Antibody variants against a viral junction-cutting nuclease

A valine on a β-strand marks this site on the crossover junction endodeoxyribonuclease of Sulfolobus islandicus rod-shaped virus 1, offering a binder both a hydrophobic side chain and a polar backbone. The binder here is an antibody Fv. Every structure and every verdict on binding comes from computation, with nothing measured.

Target sequence: MNIRQSGKYYEYKTLEILEKNGFKALRIPVSGTGKQALPDLIATKNNTIYPIEVKSTSKDVVTVRNFQIEKLFKFCEIFNFCECHPLVTVYYKKYKIVIVYELSQDVRTKEKIKFKYGINS

Starting design: VH: QVQLVQSGAEVKKPGASVKVSCKASGYSVILLTINWMRQAPGQGLEWMGWINLSSRATKYADKFQGRVTFTLDTSISTAYMELSRLRSDDTAVYYCARAEFSTGYLDYWGQGTLVTVSS VL: DVVMTQSPLSLPVTLGQPASISCRSSQSLVDRNGNSLLHWYLQKPGQSPQLLIYKASNRASGVPDRFSGSGSGTDFTLKISRVEAEDVGVYYCMQSLQSPYTFGQGTKLEIK

The predicted pose of the binder on its target:
């Protein structure tokens, strides 16, 4: 079955890129309830856990709202015995590329965060 | 094996700009930054900022804000630091170094690039 | 900015004797995961700096076990159990908890 261009396609594409970069990763299937604040993916490398929110856009920019960011930080609170660093990944459809964005604590106070392709290209 | 190879020494006049390259090999780009430091003759190390190799986000030390620009050419795995409106006190060895984004420790360093600013 | 203060700034040592370098930060360097984001570098004469210790106490790959780091929060120590001729150079501590990343002034280690 070809899952090209579906929401799952971008998640599998992101898994592929992460694995090529030495991560172990898996996709978290969303349950029918939709009430749990779970990341789209989990990855690990070097004793660090990375909860990941996956986005795609046909534009050069994507906006992510606070609740999507905050759920990743809250997920990390479960893993207080190891390093946990939340990520947002964006598949830019125009360029067919996945860009990985690290989240710092200072973004938790913002209502929304913009991620732009090619800021310093 | 990770290597950072910098461009050669430069001599510039006050008011000019300089662009130093830092070519990376032997590693991925995910969750990594290239940091830029300088060291004036006989002085300590000074951090100038970083560029994220994946997102291309930048952070500049306030002292250099408005005079320094970090860029990437991903097709040749090269980071650049451009410092404009040079003064004689910008004479220093400029280093690039790699860090993991979350921890910021500088695990691999370039060989350094001497930039001399004299009239 | 986080101010990093090293002592001593000059450290003459007899070969085979221990050495100790202190680094103090103007504020805590502990991140949300409990790591102290304090790192030590050695710059040998005529060379680029090289990483010795990361996150206060972890030796970098290839660093001899005579080097050790300790401390947490604001007070950190680098120790060399037996100084060798190859240890000559300038030692820097650095914090990476917040921008700008800042270095100590350096400690020049010399053989007496």
């Amino acid at each position: 079955m070809n899952i090209r261009q579906s929401g799952k396609y971008y998640e599998y594409k992101t898994l592929e890129i992460l694995e090529k970069n030495g991560f172990k990763a898996l996709r978290i299937p969303v349950s029918g309830t939709g009430k749990q604040a779970l990341p789209d993916l989990i990855a690990t490398k070097n004793n660090t856990i990375y909860p990941i929110e996956v986005k795609s856009t046909s534009k050069d920019v994507v906006t992510v709202r606070n609740f999507q960011i905050e759920k990743l930080f809250k997920f990390c609170e479960i893993f207080n015995f190891c390093e946990c660093h939340p990520l947002v990944t964006v598949y830019y459809k125009k360029y067919k590329i996945v860009i990985v964005y690290e989240l710092s604590q200072d973004v938790r106070t913002k209502e929304k965060i913009k991620f732009k392709y090619g800021i310093n290209s | 094996q990770v290597q950072l190879v910098q461009s050669g020494a430069e001599v510039k006049k006050p008011g000019a700009s300089v662009k130093v390259s830092c070519k990376a090999s032997g590693y991925s780009v995910i969750l990594l930054t290239i940091n830029w430091m300088r060291q004036a003759p006989g002085q300590g190390l000074e951090w100038m900022g970083w560029i994220n190799l994946s997102s291309r986000a930048t952070k500049y030390a306030d002292k250099f804000q408005g005079r320094v620009t970090f860029t990437l050419d991903t097709s040749i795995s090269t980071a650049y630091m451009e410092l404009s409106r040079l003064r004689s006190d910008d004479t220093a060895v400029y280093y690039c170094a790699r860090a993991e984004f979350s921890t910021g420790y500088l695990d691999y360093w370039g060989q350094g690039t001497l930039v001399t600013v004299s009239s | 900015d986080v101010v990093m203060t090293q002592s001593p700034l000059s450290l003459p040592v007899t070969l085979g004797q221990p050495a100790s370098i202190s680094c103090r930060s103007s504020q805590s360097l502990v991140d949300r995961n409990g790591n102290s984001l304090l790192h030590w570098y050695l710059q040998k004469p005529g060379q680029s700096p090289q990483l010795l210790i990361y996150k206060a106490s972890n030796r970098a790959s290839g660093v001899p076990d005579r080097f050790s780091g300790s401390g947490s929060g604001t007070d950190f120590t680098l120790k060399i159990s037996r100084v060798e001729a190859e240890d000559v150079g300038v030692y820097y501590c650095m914090q990476s908890l917040q921008s700008p990343y800042t270095f100590g002034q350096g400690t020049k280690l010399e053989i007496k």

The prefixes H: and L: denote the antibody's heavy and light chains, and unprefixed residues belong to the target. Numbering runs sequentially along each chain and follows no antibody convention.

In the starting model, CDR-H1 lies against N21 on a helix and a hydrophobic patch formed by F23, Y50, L87 and the valine, V100. CDR-H2 meets the strand carrying V100 and E102, CDR-H3 rests on E102 and H85, and the light chain reaches E83 and Q105. Each candidate is made from the incumbent, the best design so far, and judged against it.

1. The first candidate is H:L31→I/H:S55→T. The leucine, in CDR-H1, sits against F23, Y50, L87 and E102, while the serine, in CDR-H2, touches Y101. The pair is disfavored by the calculation, and the starting design stays. No reliable pose emerges, so new contacts cannot be assigned. Both mutations add a branch next to the backbone, which may fit poorly where a loop approaches the target closely.

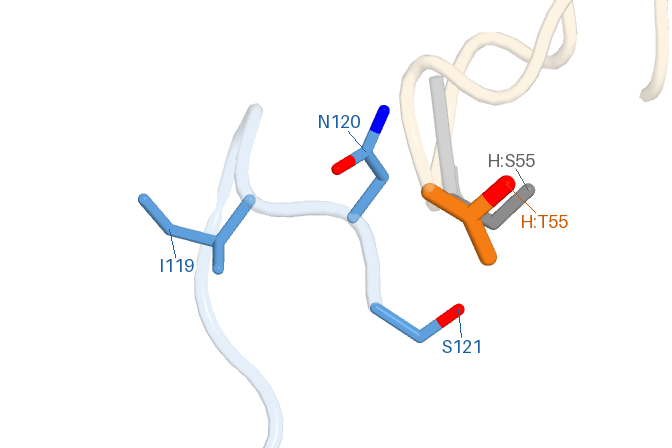
H:S55→T is shown near I119, N120 and S121, with the old binder laid onto the new pose, the old side chain gray, the new one orange and target residues blue. The close-ups each come from a single predicted structure, whose polar contacts are dashed; the text follows the consensus of the predictions, so the two can differ.

2. In H:I30→N/H:S102→N, asparagines replace a CDR-H1 isoleucine that contacts N21, F23 and V100 and a CDR-H3 serine that contacts H85. This candidate is predicted to bind worse, and its placement is uncertain. A polar amide is plausibly a poor partner for F23 and V100, although either mutation could be responsible.

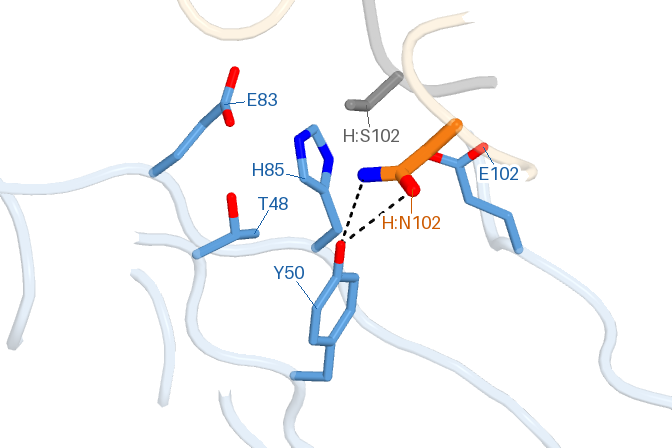
H:S102→N is shown with Y50, E83, H85 and E102.

3. H:S55→T now appears alone, adding a methyl group to the serine beside Y101. The predicted effect is negative. The model gives no dependable contacts, but this mutation is evidently unfavorable by itself, perhaps for lack of room. The role of H:L31→I in candidate 1 therefore remains open.

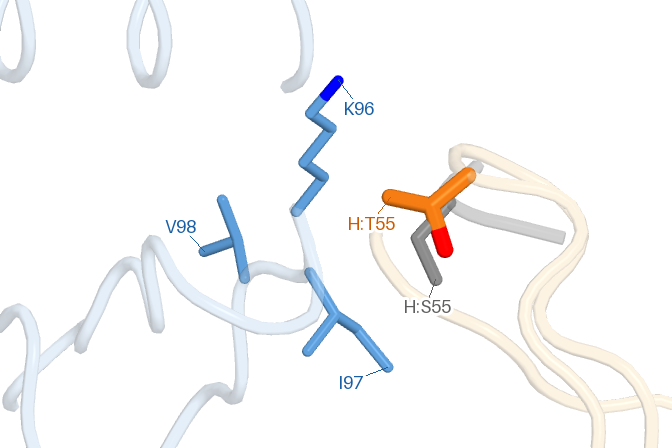
An overlay shows H:S55→T near K96, I97 and V98.

4. H:S28→D/H:A57→E introduces two acids. The serine, in CDR-H1, rests on N21 and hydrogen-bonds to it, while the alanine, in CDR-H2, only grazes N120. The candidate is favored by the calculation and becomes the incumbent, carrying both mutations forward. H:D28 still lies against N21 but lacks the hydrogen bond, and H:E57 has no stable partner. These contacts do not explain the gain, though attraction between the aspartate and nearby K45 may contribute.

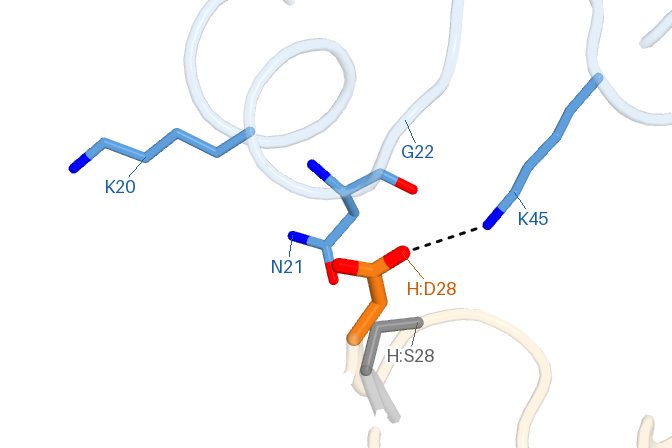
H:S28→D is shown with K20, N21, G22 and K45.

5. Next comes H:I30→L/H:S55→Y. In the incumbent, the isoleucine nestles among L18, N21, F23 and V100, and the serine still meets Y101. The pair is predicted to be strongly deleterious and yields no trustworthy pose. A tyrosine could aggravate the crowding suspected in candidate 3, and leucine may fit the patch differently despite being similarly hydrophobic.

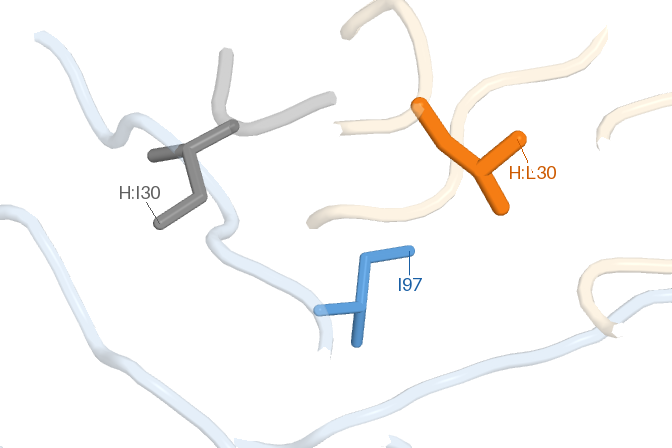
An overlay shows H:I30→L near I97.

6. H:R56→M/L:N33→L alters both chains. The CDR-H2 arginine hydrogen-bonds to Y117, touches G118 and makes a backbone hydrogen bond with N120, while the CDR-L1 asparagine lies against E83. Predicted binding is far worse, and the complex cannot be modelled with confidence. Methionine lacks arginine's hydrogen-bond donors and leucine offers nothing polar to E83, so either loss may matter.

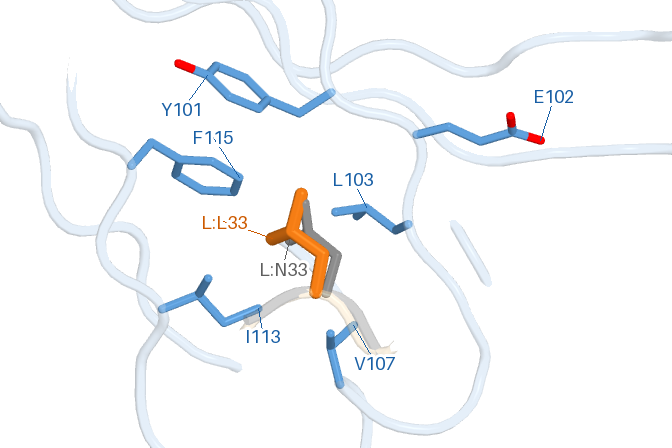
An overlay shows L:N33→L near Y101, L103, V107, I113 and F115.

7. The single mutation H:S54→N replaces a CDR-H2 serine that hydrogen-bonds to the backbone of V100. On this incumbent it is strongly disfavored by the calculation. No reliable pose is available to show why. An amide reaches farther than a hydroxyl, so keeping the bond might require the loop to shift.

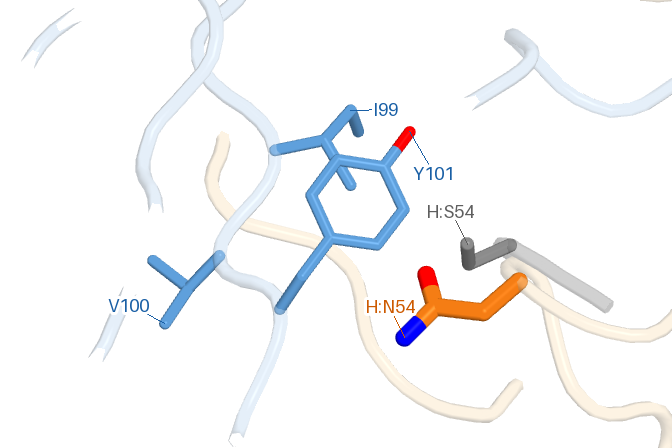
An overlay shows H:S54→N with I99, V100 and Y101.

8. H:D28→Q/L:N33→R removes the charge from the residue against N21 and puts a positive charge on the one against E83. The predicted effect is large and negative. Although arginine might seem a natural partner for E83, no credible pose supports that pairing. Its length, the loss of the acid at H:28, or both may be at fault.

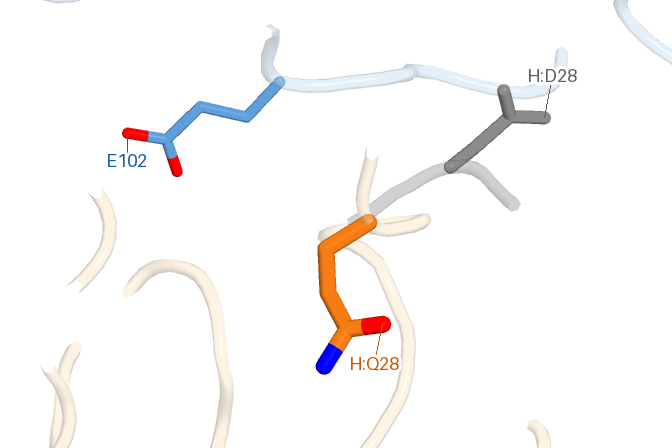
An overlay shows H:D28→Q near E102.

9. H:V29→S/H:S54→F changes a CDR-H1 valine whose backbone bonds to N21, along with the serine that bonds to V100. The combination is predicted to be very harmful, and its binding geometry is unresolved. Phenylalanine's side chain cannot replace the serine's hydrogen bond, and losing the valine may loosen CDR-H1.

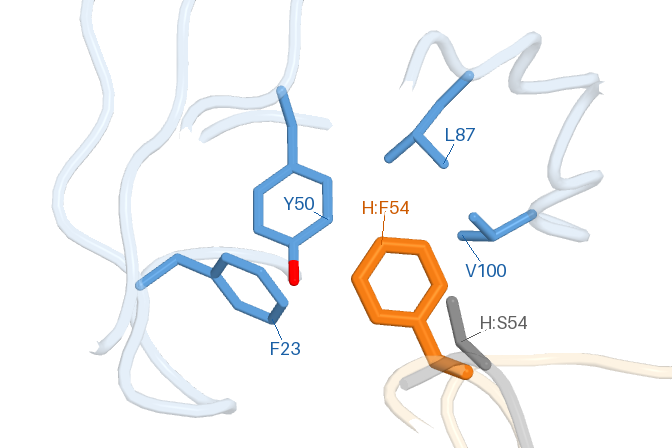
An overlay shows H:S54→F with F23, Y50, L87 and V100.

10. L:R32→K exchanges one basic residue for another in CDR-L1, where the arginine only brushes H85 and Q105. It is predicted to be neutral, so the incumbent stands. The lysine settles against Q105, while elsewhere H:T58 gains a hydrogen bond to N120 and H:S55 leaves Y101. Either long, positive side chain appears acceptable here.

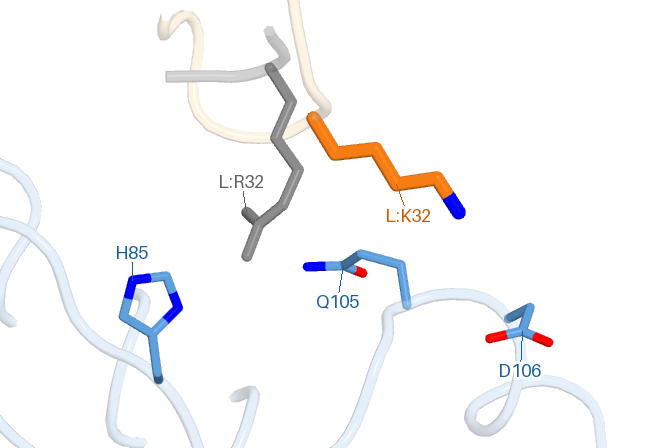
L:R32→K is shown with H85, Q105 and D106.

11. Both mutations in H:I51→D/H:S54→Y fall in CDR-H2, where the isoleucine scarcely reaches N120 and the serine holds the V100 backbone. The candidate is predicted to bind worse and has no well-defined pose. A charge at H:51 may disturb the loop's support, and tyrosine may be too bulky to sit beside the strand.

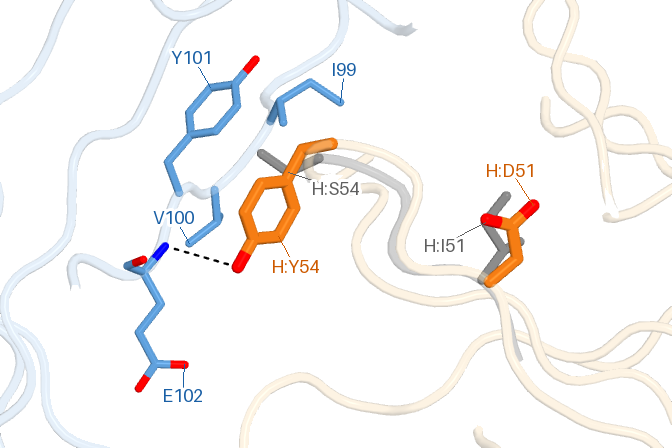
An overlay shows H:I51→D/H:S54→Y with I99, V100, Y101 and E102.

12. H:F101→L trims a CDR-H3 side chain that has only marginal contact with E102 in the incumbent. The mutation is predicted to be slightly beneficial, and this candidate takes over as incumbent. Leucine touches E102 just as lightly, so the contact leaves the small gain unexplained.

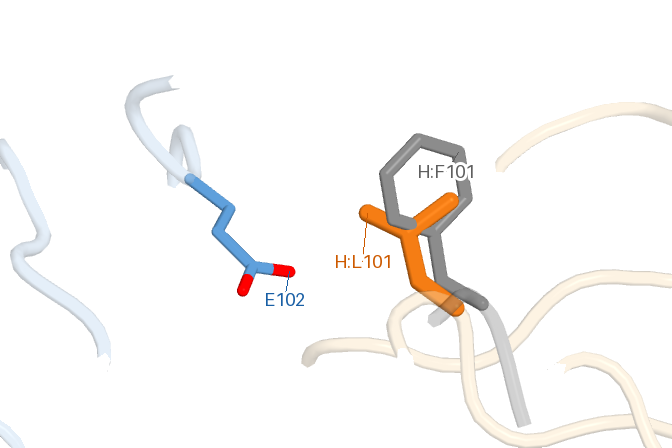
H:F101→L is shown with E102.

13. H:D28→S/H:S54→Q restores one serine and replaces another. In the current model, H:D28 contacts N21 and forms a salt bridge with K45, and H:S54 keeps its bond to V100. The pair is disfavored by the calculation. H:Q54 bonds to the backbones of V98 and V100 and lies against I99, while H:S28 stays on N21 and hydrogen-bonds to K45. However, H:L31 loses F23 and L:N35 loses its bond to E83. These losses and the missing salt bridge may outweigh the added strand contacts.

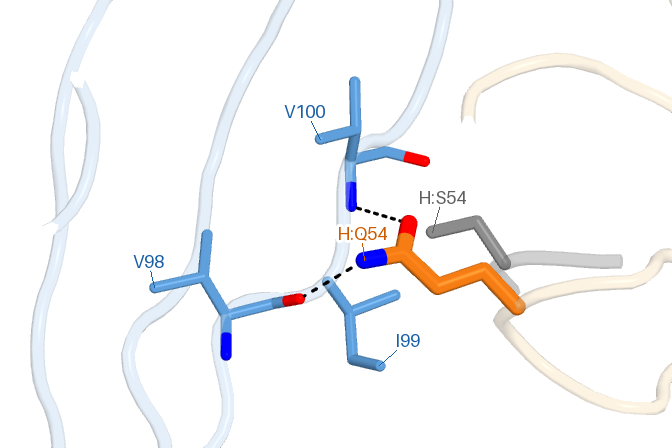
H:S54→Q is shown with V98, I99 and V100.

14. H:D28→S/H:E57→Q removes two acids, the aspartate that meets N21 and K45 and the glutamate that skims N120. The predicted effect is negative. H:S28 hydrogen-bonds to K45 and the N21 backbone, H:Q57 and H:T58 engage S121, and L:R32 reaches S104, but H:S54 loses its bond to V100. Together with candidates 4, 8 and 13, this suggests that aspartate is useful at H:28, although no candidate changes that position alone.

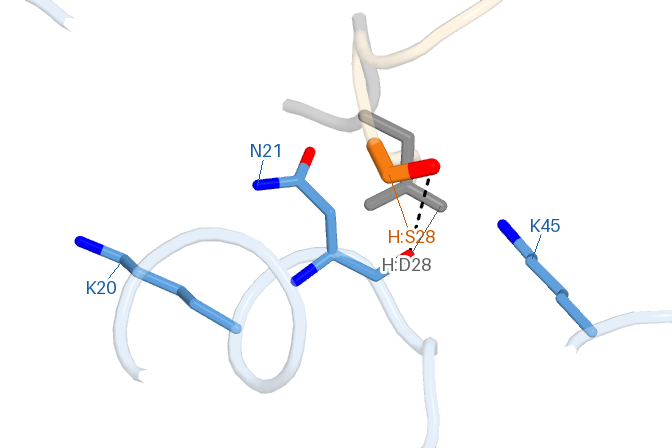
H:D28→S is shown with K20, N21 and K45.

15. H:S54→W/H:S102→R enlarges two serines, one bonded to the V100 backbone and the other in faint contact with H85 and E102. The candidate is predicted to bind much worse, with no convincing placement on the target. Tryptophan probably crowds the strand, though the arginine may share the blame.

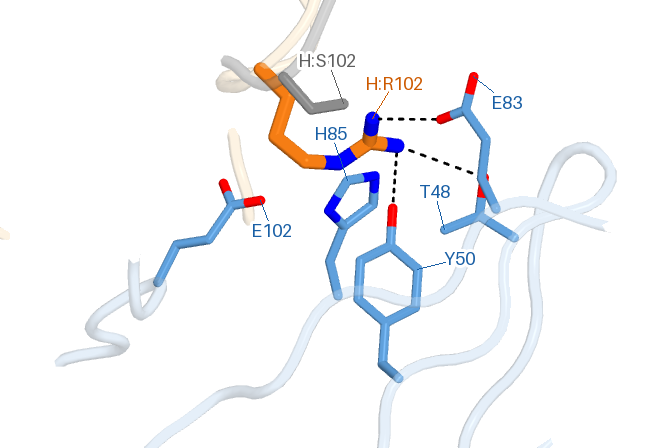
H:S102→R is shown with Y50, E83, H85 and E102.

16. In H:S54→Y/L:N33→Y, tyrosines replace the serine bonded to V100 and the asparagine beside E83. The pair is predicted to be highly deleterious, and the pose is again uncertain. Every aromatic residue tried at H:54 accompanies a loss, which suggests a size limit, although each comes with a second mutation.

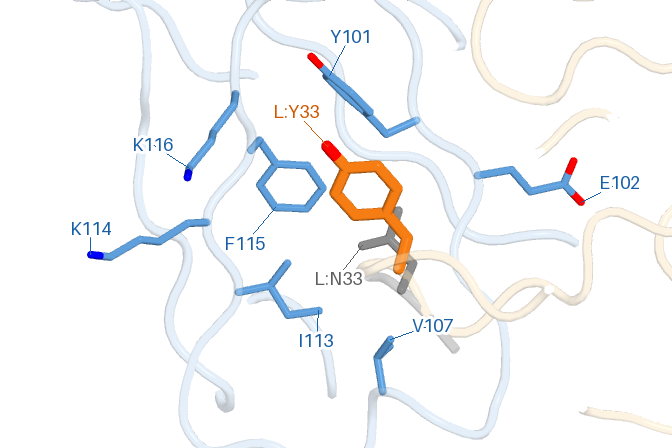
An overlay shows L:N33→Y near Y101, E102, V107, I113 and F115.

17. H:S54→N/L:R32→K changes the serine bonded to V100 and the arginine that now rests on Q105. The candidate is predicted to bind far better and becomes the incumbent. H:N54 hydrogen-bonds to the backbones of V98 and V100 and leans on I99, L:K32 keeps the Q105 contact, and H:T58 gains a backbone hydrogen bond to N120. An amide can both donate and accept hydrogen bonds, which plausibly suits an exposed strand edge. Yet the asparagine alone is strongly disfavored in candidate 7, and the lysine alone is neutral in candidate 10. Both of those lack H:F101→L, so the gain may depend on the pairing, on that leucine, or on both.

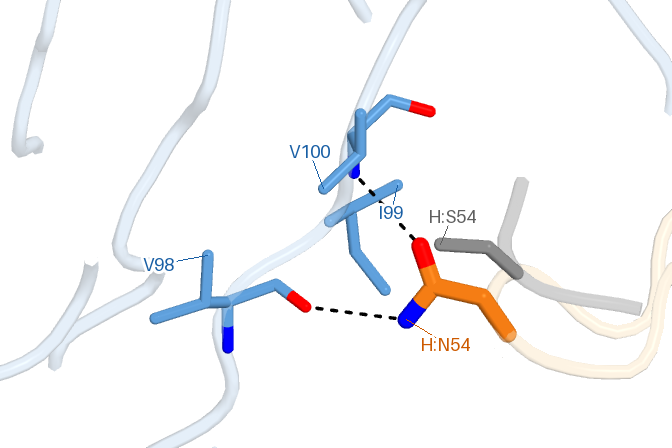
H:S54→N is shown with V98, I99 and V100.

Candidate 17 is the best design overall. It carries H:S28→D/H:S54→N/H:A57→E/H:F101→L/L:R32→K, has a confidently modelled interface, and is predicted to bind far better than the start.

Final design: VH: QVQLVQSGAEVKKPGASVKVSCKASGYDVILLTINWMRQAPGQGLEWMGWINLNSRETKYADKFQGRVTFTLDTSISTAYMELSRLRSDDTAVYYCARAELSTGYLDYWGQGTLVTVSS VL: DVVMTQSPLSLPVTLGQPASISCRSSQSLVDKNGNSLLHWYLQKPGQSPQLLIYKASNRASGVPDRFSGSGSGTDFTLKISRVEAEDVGVYYCMQSLQSPYTFGQGTKLEIK

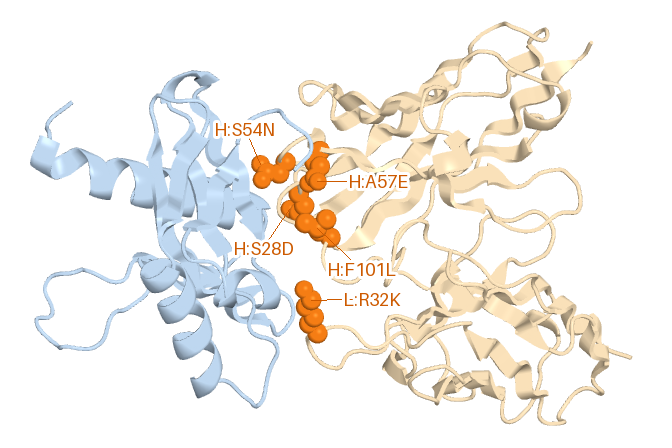
The final complex is shown with the target pale blue, the binder pale orange and the side chains that differ from the start as orange spheres.

For this target, the predictions favor a binder that covers the hydrophobic patch and pairs with the strand backbone beside it. Aliphatic side chains do the covering, with H:I30 against I17, N21, F23 and V100 and H:L31 against Y50, L87 and V100. The CDR-H1 backbone bonds to N21, and an acid at H:28 meets K45. At H:54, a short amide bridges V98 and V100, though it is favored only in the design that also has L:K32 and H:L101. Around the rim, H:E57 and H:T58 engage the loop at N120 and S121, L:K32 lies on Q105, and the polar L:N35 bonds to E83.

The predictions argue against enlarging H:S55. Less conclusively, because the evidence comes from paired mutations, they also disfavor aromatic residues at H:54, removal of the acid at H:28, and the replacements tried for H:I30, H:R56, H:S102 and L:N33. Extra contacts do not guarantee better predicted binding, and a mutation's value can reverse with the residues that accompany it.